# Varying a minibinder against a bacterial dUTPase

The target is deoxyuridine 5'-triphosphate nucleotidohydrolase from Syntrophus aciditrophicus.

Target sequence: MTGIRISVQTLPHFEGLSLPRYMSEHAAGMDICAAVADEVVILPGERALIPTGIAIALPEGFEAQIRPRSGLALKHGVTLVNAPGTIDADYRGEIGVLLINHGNDPFVVARGSRVAQMVIAPVCRVAWSESGSLETTTRGDGGFGHTDES

Starting binder: MSQRERLKREALAIALAVLAEIIEAAEREELDSDEAKRIVRAGMREASALYQEFLRRLRSLEGEEAERAFRRYKRRQRRALRRYRRLLQ

Backbone model:
């Protein structure tokens, strides 16, 4: 697995926190922590944008994906409104985690708690080649049918 | 533990208790109408807003001023709880 260099900037409210880390040797994502000054309460059915206190400069051809943590989803019904959140290579703003509480109880976000994971991924750009037919496979067209209506 | 950290912790505990009481009040009365849901949501929002307002104010307060702000915060939470409980009866 080839590592890439990514510049990271920390903001004032990041003070005392740690940069995202891979939690194991083969983890695909890094845990992202909340850089809230005070604990935030997310009520059932509501959402909140949680600051992370960091901004990054992705190299061209890469994106960062902000994904839910399965533990929060299972235990609390908390996930991201826009999963996966896409961070384009030219974005320089603070990374935010847009949490939503689908649970029935208030959810508390503490400073430094792990609220999401971030995955760095290469991005391919498509060039379409329109065809009158597609080569068949064992699966065939057994899904939702064709979405291409050109 | 600093005064600020203690007051933040106590303020959160009060807010969560009020939220729980409002939810329980609606459950105890077995209310599930659209009006009851609207009242519960409004109560939860008010309790959360009071907590956030106190946190903002606490950032610039210390000593006795912080304690007075906290006592006022507690009174406002109690009044809100009484109001929303009454509406759910």

All structures and binding effects described here are computed, and none is measured.

## The contact faces of helices 1 and 2

Q: Binder Ile23 grazes target Asn104 and Pro106, and binder Arg45 forms a salt bridge with target Glu46. What happens to binding with p.Ile23Ser + p.Arg45Pro?

A: Predicted binding decreases, so the starting design remains the parent, meaning the best design so far. The mutant has no reliable bound pose. Proline removes a charge and may distort helix 2, but either change could be responsible.

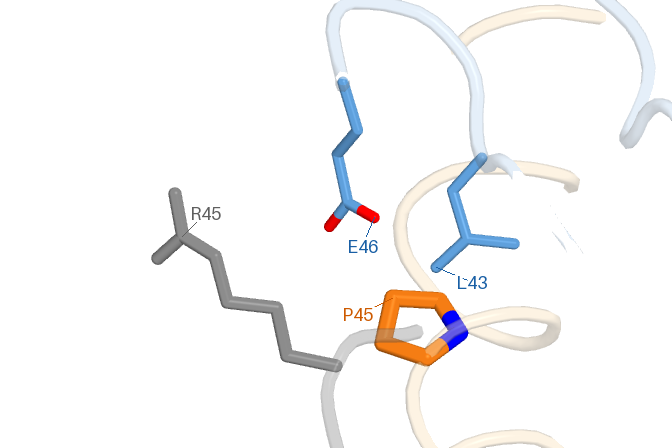
The p.Arg45Pro change, old side chain gray and new orange, with target Leu43 and Glu46 in blue. Throughout, dashed lines are the polar contacts of just the one model drawn; only those that persist from model to model count as bonds in the text.

Q: Binder Leu12 rests against target Glu39 and Val108. What is the verdict on p.Leu12Lys?

A: Unfavorable: weaker predicted binding, with no dependable placement. A charge probably suits nonpolar Val108 poorly, despite the nearby glutamate.

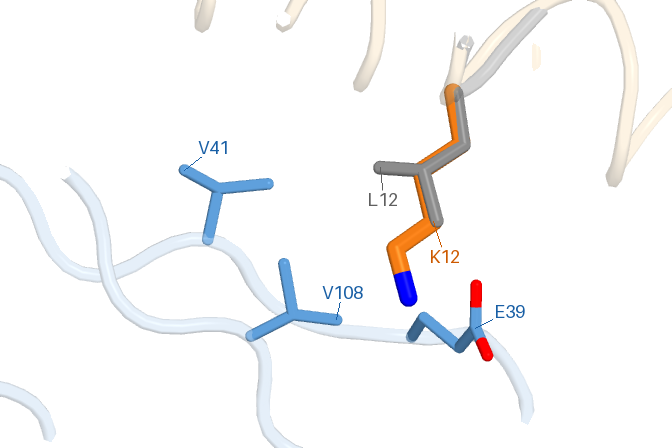
p.Leu12Lys overlaid on the parent's pose, with target Glu39, Val41 and Val108.

Q: Binder Leu19 lies against target Leu43 and Pro106. Would p.Leu19Lys leave binding unaffected?

A: No, predicted binding drops. The pose is uncertain, but burying a charge against these hydrophobic residues is probably costly.

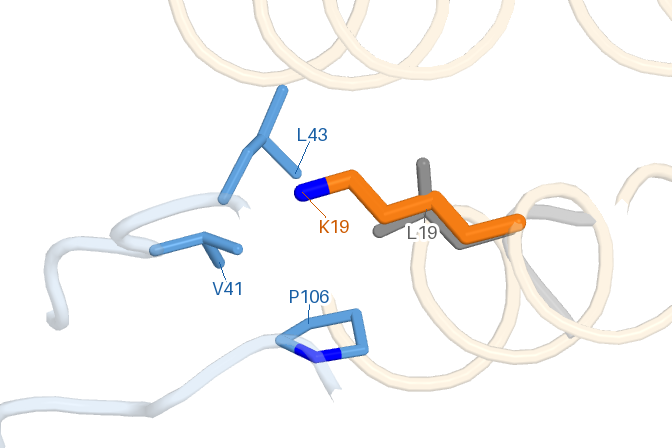
p.Leu19Lys overlaid on the parent's pose, with target Val41, Leu43 and Pro106.

Q: Binder Leu16 contacts target Val108, and binder Leu55 contacts target Asp38. Is binding increased, decreased or unchanged by p.Leu16Met + p.Leu55Lys?

A: Decreased, by prediction. No clear complex emerges, and the effects of losing the two leucines cannot be separated.

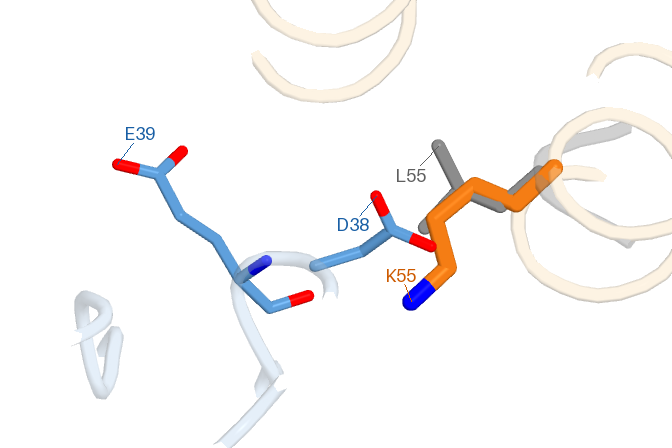
p.Leu55Lys overlaid on the parent's pose, with target Asp38 and Glu39.

Q: The change p.Leu12Val shortens the binder side chain touching target Glu39 and Val108. How does this mutant compare with the parent?

A: It is predicted to bind more weakly, and its placement is doubtful. Valine stays hydrophobic but may lack leucine's reach and shape.

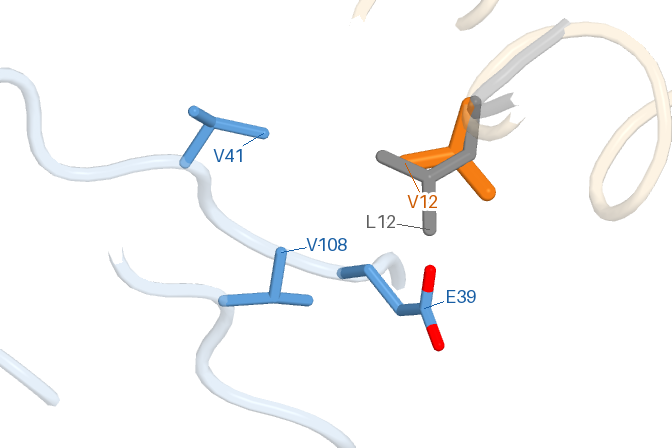
p.Leu12Val beside target Glu39, Val41 and Val108.

Q: Binder Arg45 pairs with target Glu46. What would you anticipate from p.Arg45Phe?

A: A decline in predicted binding, without a settled pose. Phenylalanine cannot form the salt bridge, which suggests that this charge pair matters.

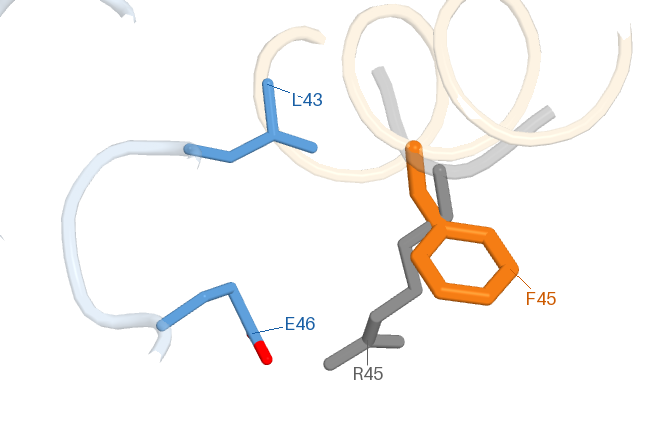
p.Arg45Phe beside target Leu43 and Glu46.

Q: Binder Met44 sits against target Leu43 and Pro44, while binder Gln52 brushes target Glu39, Val40 and Val41. What happens with p.Met44Trp + p.Gln52Arg?

A: Predicted binding decreases. There is no trustworthy pose to show which change is responsible, or why.

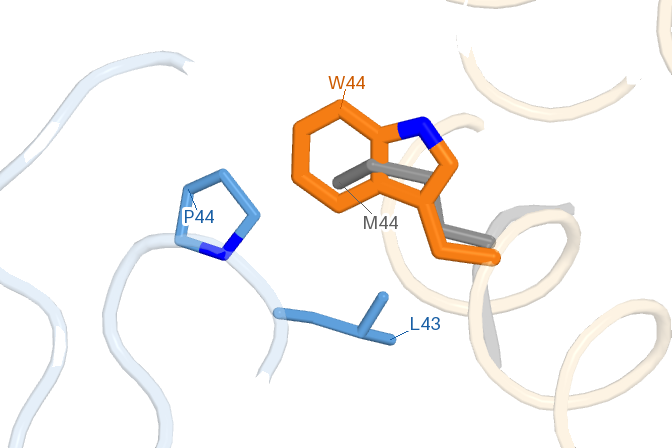
p.Met44Trp beside target Leu43 and Pro44.

## Along helix 1

Q: Binder Lys8 forms a salt bridge with target Asp38, and binder Leu12 meets target Glu39 and Val108. What is the verdict on p.Lys8Phe + p.Leu12Met?

A: Unfavorable: weaker predicted binding, with the pose unresolved. Losing the charge pair may contribute, as may reshaping position 12.

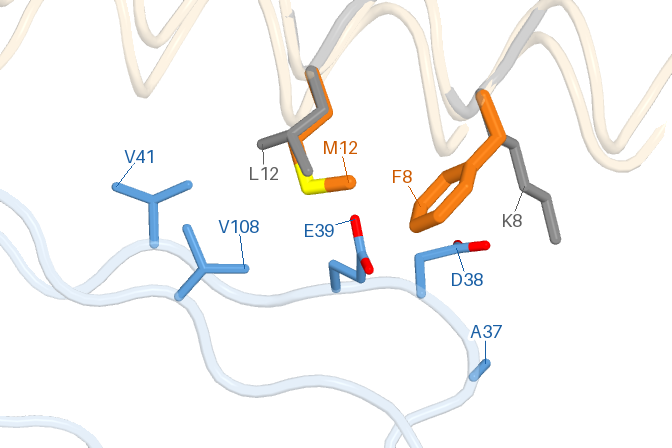
p.Lys8Phe + p.Leu12Met overlaid on the parent's pose, near target Asp38, Glu39 and Val108.

Q: Binder Leu16 leans on target Val108. Is it true that p.Leu16Gly leaves binding unaffected?

A: No, computed binding drops, and no firm pose emerges. Glycine removes the hydrophobic side chain and may also loosen the helix.

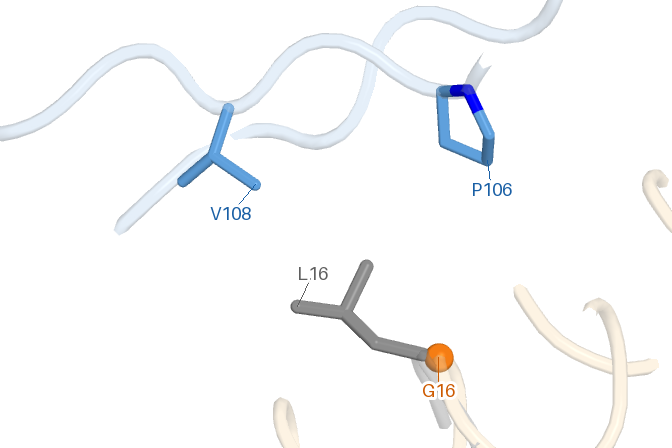
p.Leu16Gly overlaid on the parent's pose, with target Pro106 and Val108.

Q: The change p.Leu16Ala trims that same contact with target Val108. Is binding increased, decreased or unchanged?

A: Decreased in the prediction, again with uncertain placement. Alanine favors helices, so lost packing is the likelier explanation for both small replacements.

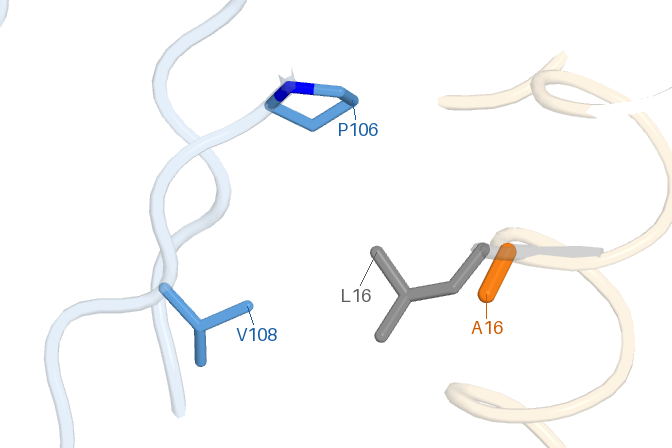
p.Leu16Ala overlaid on the parent's pose, with target Pro106 and Val108.

Q: With p.Leu12Tyr, an aromatic residue replaces the binder leucine touching target Glu39 and Val108. How does the mutant compare with the parent?

A: It is expected to bind more weakly and cannot be placed reliably. The ring may be too bulky for a site that fits leucine.

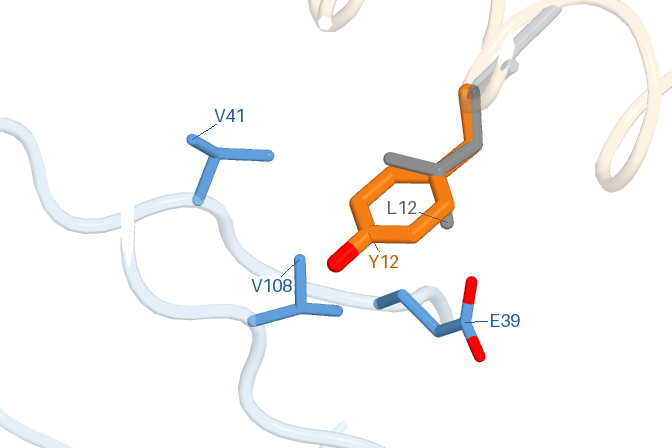
p.Leu12Tyr overlaid on the parent's pose, with target Glu39, Val41 and Val108.

Q: Binder Ile23 only skims target loop residues Asn104 and Pro106. What would you anticipate from p.Ile23Lys?

A: An improvement in predicted binding, and this mutant becomes the parent. Lys23 forms a hydrogen bond to the target's Asn104 backbone and a salt bridge with its Asp105. These polar contacts apparently outweigh binder Met44 losing touch with target Pro44.

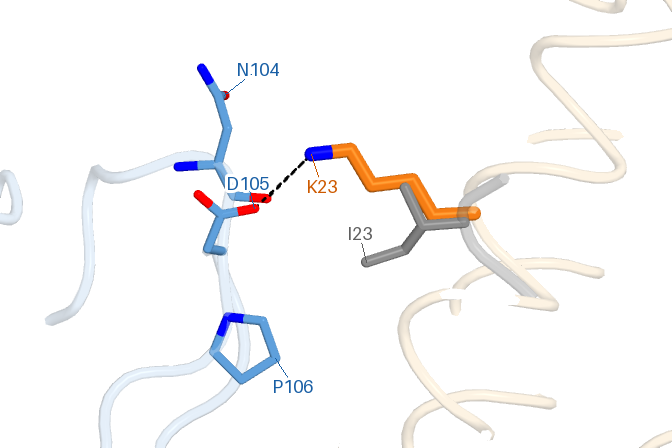
p.Ile23Lys beside target Asn104, Asp105 and Pro106.

Q: Binder Leu19 nestles against target Leu43 and Pro106. What happens when p.Leu19Met is introduced?

A: Predicted binding increases, and the change joins Lys23 in the parent. Met19 keeps both partners, and binder Met44 regains target Pro44. Flexible, unbranched methionine may settle better into this nonpolar patch.

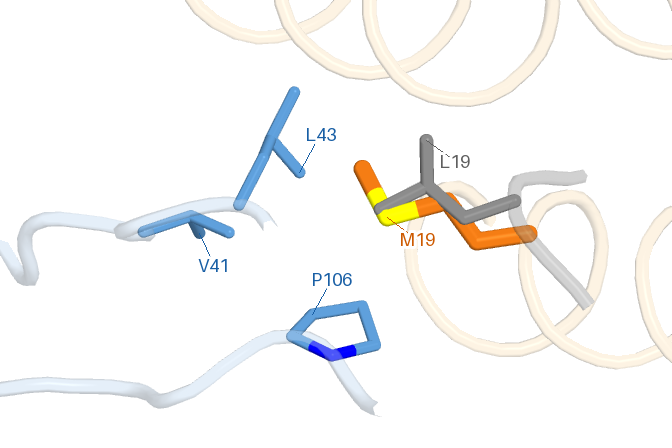
p.Leu19Met beside target Val41, Leu43 and Pro106.

Q: In this parent, binder Leu12 rests on target Glu39. What is the verdict on p.Leu12Tyr here?

A: Unfavorable: far weaker predicted binding, with no credible pose. Tyrosine seems to fit poorly in either background.

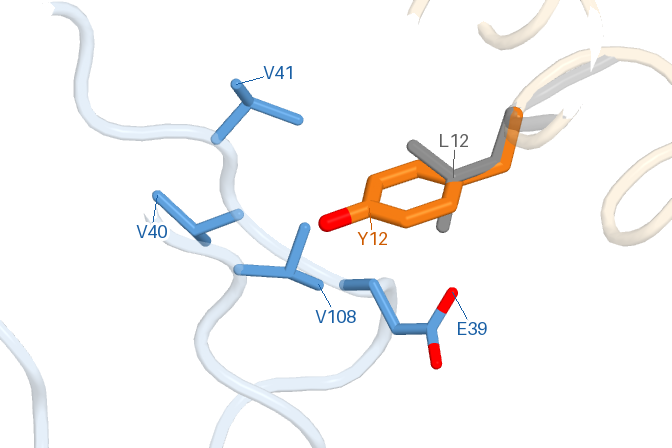
p.Leu12Tyr overlaid on the parent's pose, near target Glu39, Val41 and Val108.

## Helix 3 and the surface around target Glu39 and Leu43

Q: Binder Ala69 and Arg85, on helix 3, make no consistent target contact. Is binding increased, decreased or unchanged by p.Ala69Glu + p.Arg85Glu?

A: Essentially unchanged, by prediction, and the parent is kept. Neither glutamate engages the target steadily, which probably explains the indifference.

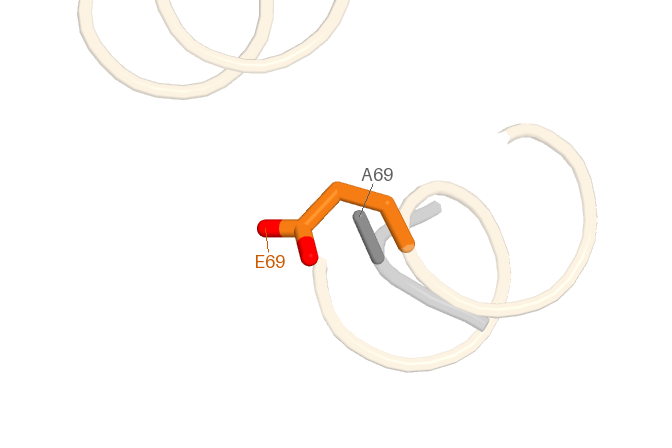
p.Ala69Glu, with no target residue near enough to draw.

Q: Binder Lys8 pairs with target Asp38, and binder Leu12 touches target Glu39. How does p.Lys8Arg + p.Leu12Met compare with the parent?

A: It is predicted to bind far more weakly. Yet Arg8 keeps the salt bridge and presses against Asp38, while Met12 reaches target Glu39, Val41 and Val108. These contacts do not explain the loss, and neither change is tested alone.

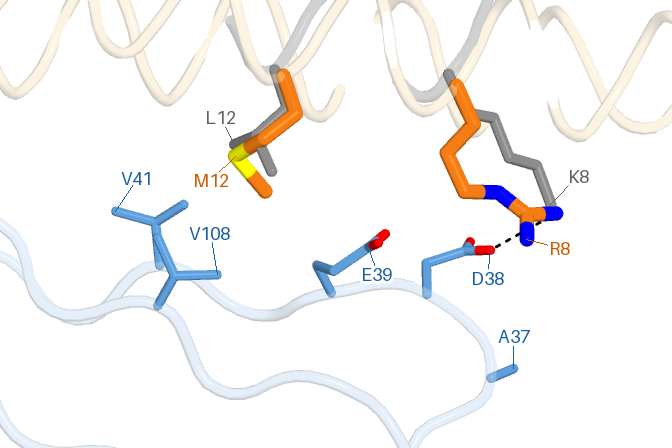
p.Lys8Arg + p.Leu12Met near target Asp38, Glu39, Val41 and Val108.

Q: Binder Tyr51 now only grazes target Glu39 and Val41. What would you anticipate from p.Tyr51His?

A: Essentially no change in predicted binding, so the parent keeps tyrosine. His51 brushes Val41, and one marginal contact seems about as useful as another.

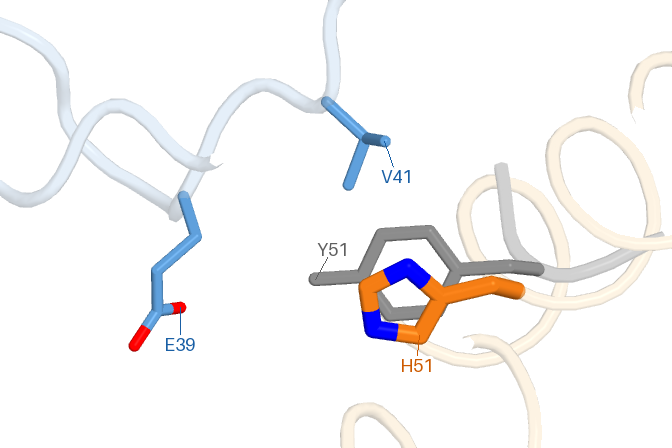
p.Tyr51His beside target Glu39 and Val41.

Q: Binder Met19 contacts target Leu43 and Pro106, and binder Met44 contacts target Leu43 and Pro44. What happens with p.Met19Ile + p.Met44Val?

A: Predicted binding decreases sharply, leaving no dependable pose. Shorter side chains that branch near the backbone may cover this patch poorly, though their individual effects are unknown.

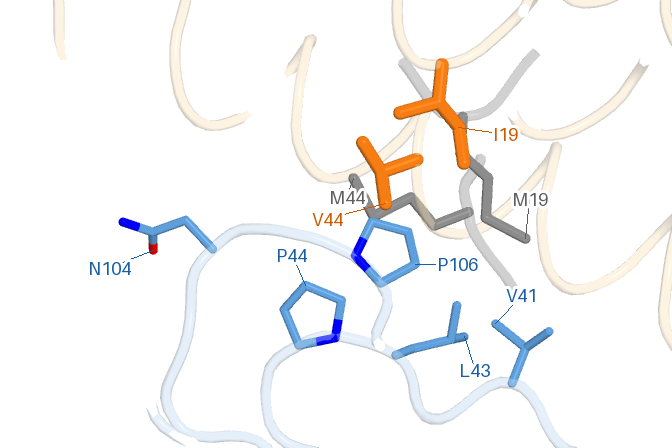
p.Met19Ile + p.Met44Val near target Leu43, Pro44 and Pro106.

Q: Binder Met44 lies on target Leu43 and Pro44, while binder Tyr51 skims target Glu39 and Val41. What is the verdict on p.Met44Trp + p.Tyr51Arg?

A: Favorable: stronger predicted binding, and both changes are kept. Trp44 covers target Leu43, Pro44 and Pro106. Arg51 forms a salt bridge with target Glu39 and a hydrogen bond to its backbone.

Elsewhere, binder Met19 gains target Val41, and binder Arg41 hydrogen-bonds to the target's Pro44 backbone. Binder Leu16 and Ser48 lose their packing against target Pro106 and Leu43, respectively. Broader nonpolar coverage and the new charge pair may both help, but neither change earns sole credit, especially as Trp44 also appears with Arg52 in a mutant predicted to bind more weakly.

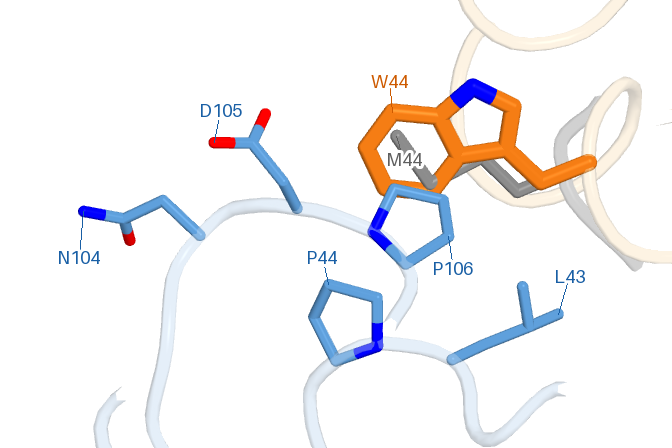
p.Met44Trp near target Leu43, Pro44 and Pro106.

## The whole interface

The best design overall carries p.Leu19Met + p.Ile23Lys + p.Met44Trp + p.Tyr51Arg. It is predicted to bind far better than the starting binder, through a confidently modelled interface.

Its sequence: MSQRERLKREALAIALAVMAEIKEAAEREELDSDEAKRIVRAGWREASALRQEFLRRLRSLEGEEAERAFRRYKRRQRRALRRYRRLLQ

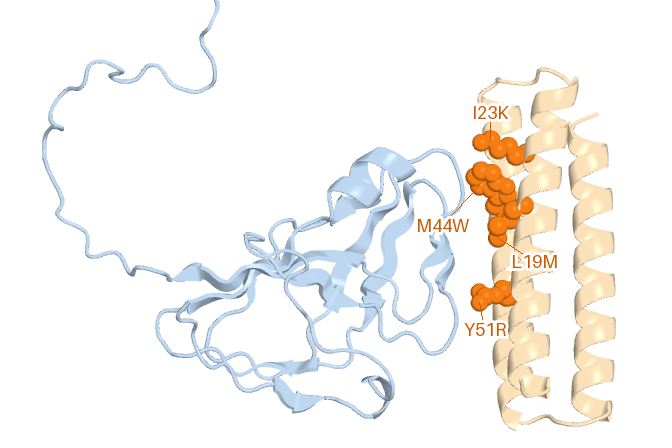
The whole complex, target pale blue and binder pale orange, with side chains that differ from the start as orange spheres.

The predictions favor a nonpolar center. Binder Met19 and Trp44 together cover target Val41, Leu43, Pro44 and Pro106, with tryptophan favored so far only alongside Arg51. Leucine is the preferred residue among those tried at binder position 12, against target Glu39, and position 16, against target Val108.

Around that center, they favor positive side chains facing the target's acidic ones. Binder Lys8, Lys23, Arg45 and Arg51 pair with target Asp38, Asp105, Glu46 and Glu39, respectively, and single changes support the choices at 23 and 45. Binder Arg41 and Leu55 add contacts with the target's Pro44 backbone and Asp38.

The predictions argue against lysine at binder positions 12 or 19, a smaller or bulkier residue at 12, a very small one at 16, and giving up Arg45. They also disfavor shortening positions 19 and 44 together, where nonpolar side chains seem to need a long reach.